The starting design is a nanobody that sits against the vancomycin high temperature exclusion protein from Roseobacteraceae (possibly one domain of it), mostly through CDR3. All structures and effects here come from computation, not from experiment.

Target: MKDAVNHGPVALVLGAAVWQGGRASPSLRRRAGHAAQLWLDGKVRAIVVSGGVGLHPPSEAQVMAAICIEAGVPEGAVFREEQATNTWENIERSRALLERIGAREVVIVTDGYHAPRARMMARRMGLEARSDCPRRDYPLTWGMVKLRLREAMAYLYTWSRGFTG

Starting nanobody: QVKLEESGGGSVQAGGSLRLSCAASGHIFSDAVMGWFRQVPGKEREGVARIVLSTGRTWYADSVRDRFTISQDNAKNTVYLQMNSLKLEDTAIYYCTLIQLVNPRTANLLFVWGQGTQVTVSS

Numbering is sequential along each chain, not by an antibody scheme. In CDR3, I99 and L109 pack on target W39, L101 lies against target G76 and A77, and the backbone at T106 and A107 hydrogen bonds to target R45. From CDR2, R50 forms a salt bridge with target D41, which framework F37 also touches.

## L101M

Binder L101 rests on target G76 and A77. With methionine there, predicted binding is weaker, and the parent sequence stays.

The mutant has no reliable pose to inspect. Methionine is hydrophobic too, so this small-residue surface may prefer leucine's shorter, branched shape.

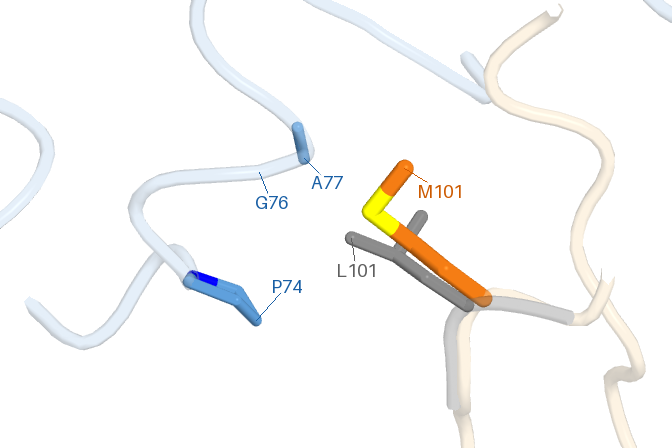
L101M near target P74, G76 and A77, with the old side chain gray, the new one orange and target residues blue. Each close-up shows one of several predicted models, with close polar atoms joined by dashes; the description keeps to bonds found in a majority of the models.

## W59F

W59, in the binder's CDR2, only grazes target Q37 and A71. Phenylalanine is predicted to be harmless but no improvement, and is not kept.

The smaller ring packs on target A71. Either aromatic seems adequate here.

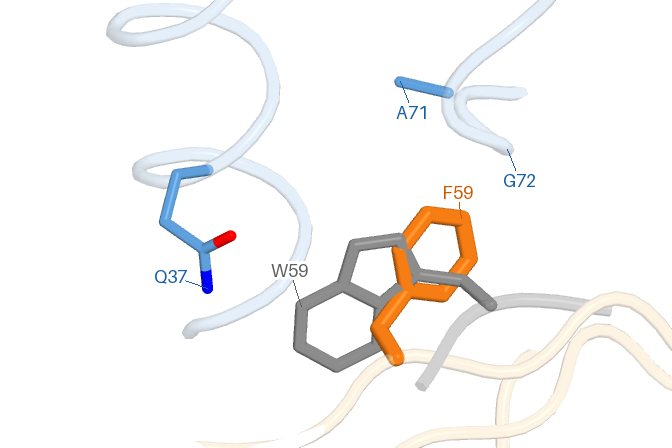
W59F with target Q37, A71 and G72.

## R105E

Binder R105 makes faint contact with target F79, R100 and I101. The predicted effect of reversing its charge is positive, and this mutant becomes the parent sequence.

E105 only brushes target R100 and I101, so direct contacts don't explain the gain. Longer-range electrostatics might, since an acid replaces a positive charge near a target arginine.

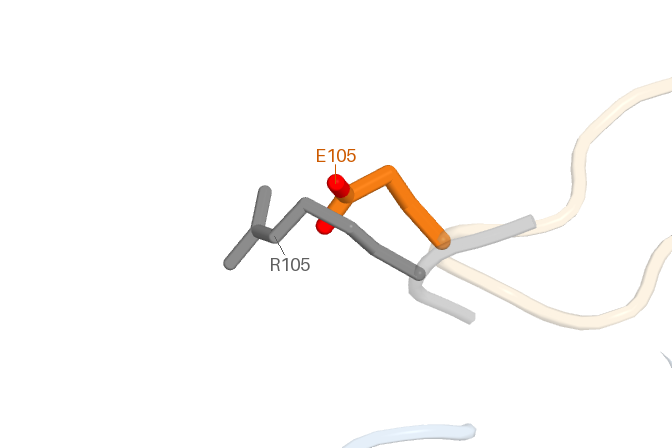
R105E, with no target residue close enough to be drawn.

## L101E/F111I

Binder L101 covers target G76 and A77, while F111 packs on target V5, D41 and G42. Predicted affinity is far lower for the double mutant, which is dropped.

No dependable pose emerges. A carboxylate on a nonpolar patch and the loss of an aromatic ring could each be costly, and this mutant cannot separate them.

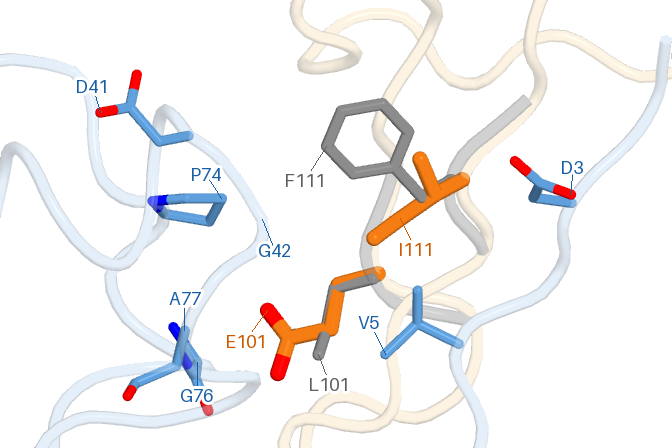
L101E/F111I laid onto the earlier pose, with target D3, V5, D41, G42, P74, G76 and A77.

## V112N

Binder V112 now makes only glancing contact with target D3. Asparagine is predicted to be very harmful, so valine stays.

The complex cannot be modelled with confidence, and so light a contact hardly accounts for that. Valine may help hold the base of CDR3 in shape.

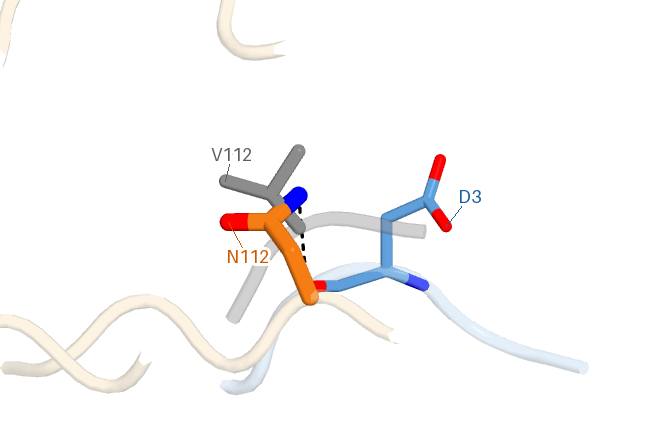
V112N beside target D3.

## A107S/N108F

Binder A107 packs on target F79 and hydrogen bonds through its backbone to target R45. Its neighbor N108 skims target N6 and R45. Together the substitutions give stronger predicted binding, and both enter the parent sequence.

S107 lightly touches target V5, R45, A46, F79 and I101, and F108 packs on target A4 and N6. Binder F111 gains a backbone-to-backbone hydrogen bond with target D3, and binder L101 reaches target P74, while binder V52 leaves target G72. The loop appears to settle closer against the target's N-terminal segment, though this mutant alone cannot credit either substitution.

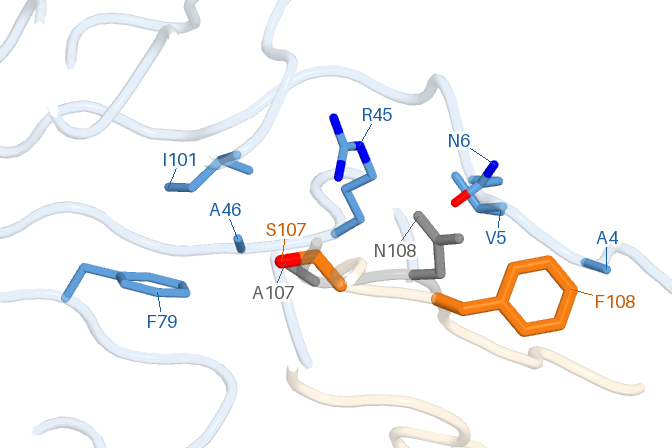
A107S/N108F among target A4, V5, N6, R45, A46, F79 and I101.

## F108D/F111D

Binder F108 lies on target A4 and N6. F111 packs on target D41 and G42, with its backbone bonded to target D3. The predicted effect of two aspartates is strongly negative, and neither is kept.

There is no trustworthy pose. Two packing surfaces disappear at once, and an acid at 111 would probably be repelled by target D3 and D41.

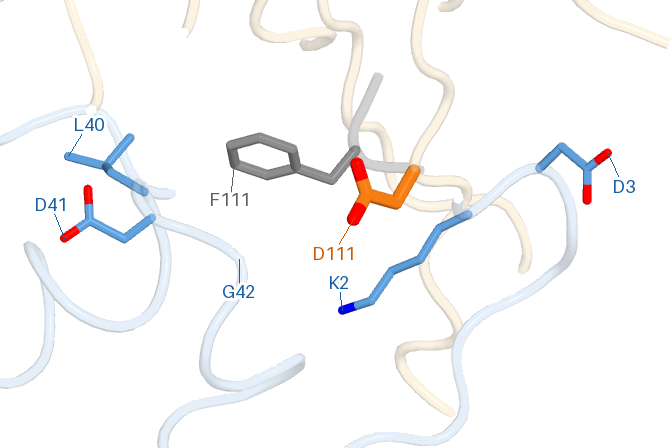
F111D with target K2, D3, L40, D41 and G42.

## S107A

Binder S107 has only light contacts, with target V5, R45, A46, F79 and I101. Restoring alanine makes predicted affinity much lower, so serine remains.

A107 packs on target F79 again, but binder I99 loses target L40. This isolates the serine as important, at least with F108 present. Its hydroxyl may favor a loop conformation that seats other residues better.

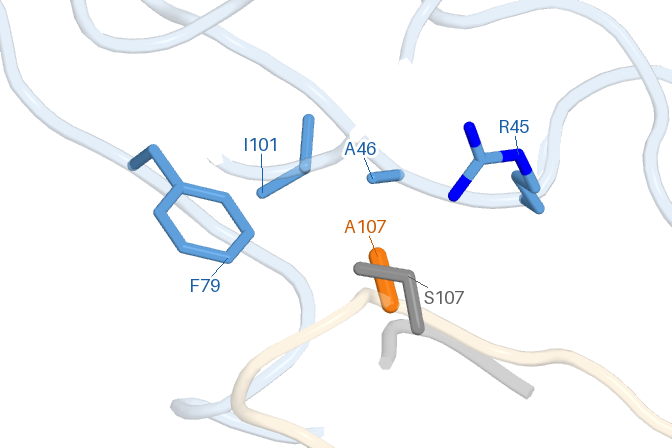
S107A near target R45, A46, F79 and I101.

## L109I

Binder L109 packs on target V5, W39 and R45 and shares a backbone hydrogen bond with V5. Isoleucine is predicted to be helpful and joins the parent sequence.

I109 keeps all those contacts, and binder L110 loses its packing on target A4, so contacts don't explain the improvement. Beta-branched residues favor an extended backbone, which could suit the pairing with the target chain.

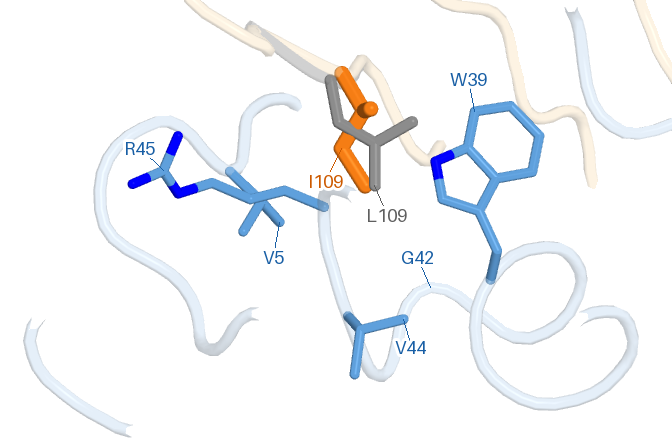
L109I with target V5, W39, G42, V44 and R45.

## F111L

Binder F111 rests its ring on target D41 and G42 and bonds to the backbone of target D3. Leucine has a negative predicted effect and is not carried forward.

The hydrogen bond survives, but the packing goes. A flat ring probably covers the exposed backbone around the glycine better than leucine can.

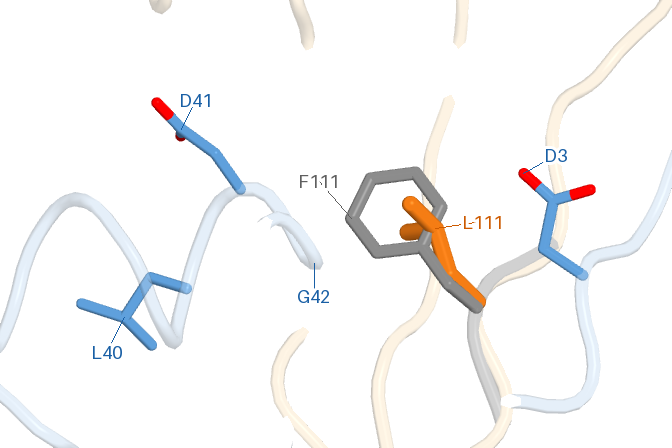
F111L near target D3, L40, D41 and G42.

## I109Y/V112I

Binder I109 sits among target V5, W39 and R45, whereas V112 has no consistent target contact. This pair leaves predicted binding far weaker, and the parent sequence is unchanged.

The pose becomes uncertain. Tyrosine may be too large for the space at 109, but position 112 has already proved sensitive, so either could be responsible.

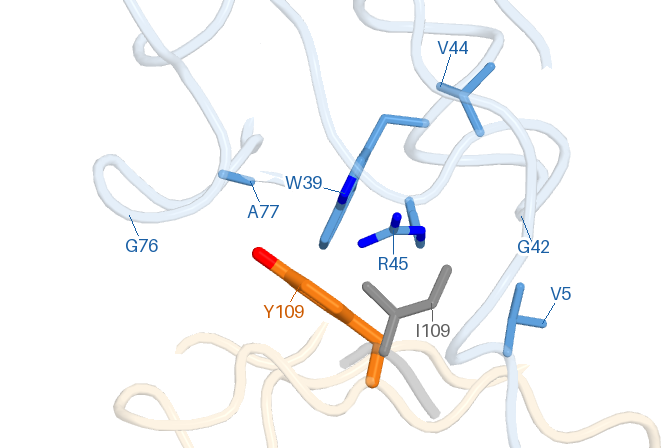
I109Y laid onto the earlier pose, with target V5, W39, G42, V44, R45, G76 and A77.

## L101F

Binder L101 now packs on target P74, G76 and A77. Phenylalanine is predicted to be very harmful and is discarded.

No convincing pose is found. A rigid ring plausibly cannot nestle where leucine does.

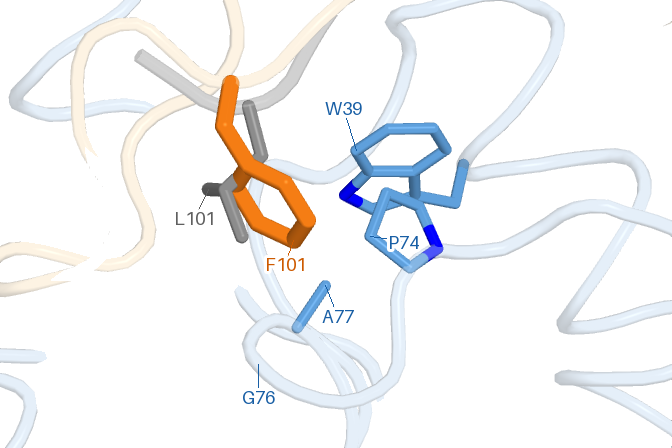
L101F laid onto the earlier pose, with target W39, P74, G76 and A77.

## L101W

Tryptophan replaces the same binder leucine on target P74, G76 and A77. Predicted affinity is much lower, and leucine is retained.

Again the pose is unresolved. Taken with methionine and phenylalanine, this suggests the site selects for shape as well as hydrophobicity.

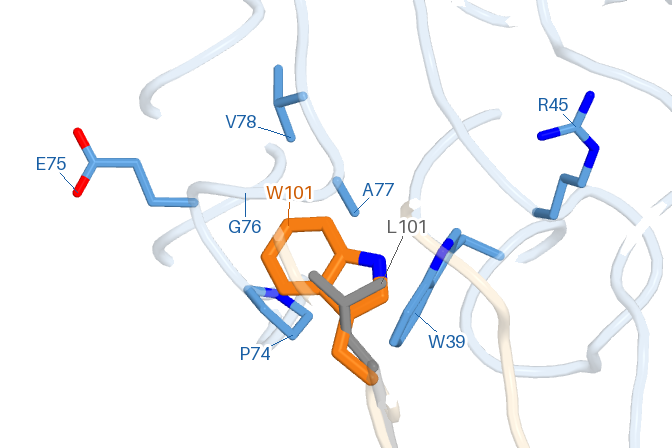
L101W laid onto the earlier pose, with target W39, R45, P74, E75, G76, A77 and V78.

## I109V

Binder I109 pairs with the backbone of target V5 and packs on target V5, W39 and R45. Valine leaves predicted binding essentially unchanged, so isoleucine stays.

V109 still touches target W39 and R45 but now bonds to and packs on target N6. Binder F111 gains a backbone bond with target A4, binder F108 loses A4, and binder K3 meets target M1. The target's N-terminal segment seems able to slide by one residue at little cost.

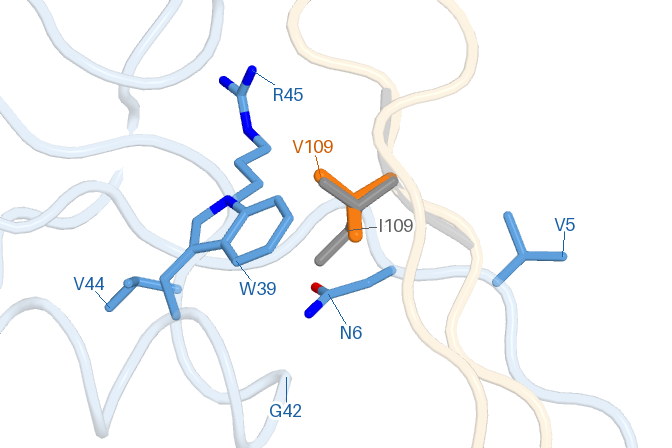
I109V with target V5, N6, W39, G42, V44 and R45.

## F108H

Binder F108 packs on target A4 and N6. With histidine the predicted effect is neutral, and the parent sequence stands.

H108 packs on target V5 instead, suggesting that a smaller, more polar ring serves about as well.

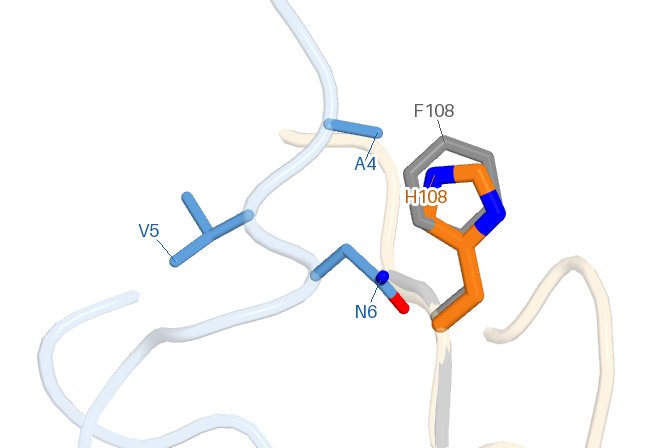
F108H near target A4, V5 and N6.

## What the target wants

The best design carries R105E/A107S/N108F/L109I. Its predicted binding is far stronger than the starting design's, and its interface is modelled with confidence.

Final nanobody: QVKLEESGGGSVQAGGSLRLSCAASGHIFSDAVMGWFRQVPGKEREGVARIVLSTGRTWYADSVRDRFTISQDNAKNTVYLQMNSLKLEDTAIYYCTLIQLVNPETSFILFVWGQGTQVTVSS

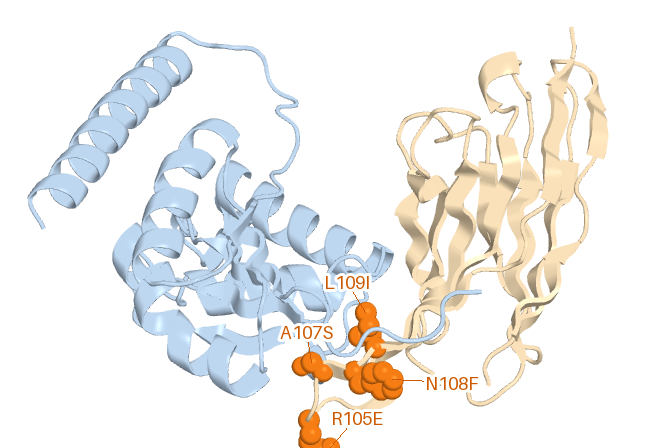
The whole final complex, with the target pale blue, the binder pale orange and side chains that differ from the start as orange spheres.

The predictions favor a CDR3 that pairs its backbone with target D3 and V5 while packing around target W39, G42 and R45. On the binder, that means isoleucine or valine at 109, phenylalanine at 111, and leucine at 101 against target P74, G76 and A77. Serine at 107, glutamate at 105 and valine at 112 are preferred despite little direct contact. Position 108 accepts phenylalanine or histidine, and 59 tryptophan or phenylalanine. Binder I99 on target W39 and L40, and the salt bridge from binder R50 to target D41, support the final interface but were never varied.

The predictions argue against methionine or aromatics at binder position 101, alanine at 107 alongside F108, leucine at 111 and asparagine at 112. Acids at 101, 108 or 111 and tyrosine at 109 also look risky, though they appeared only in double mutants.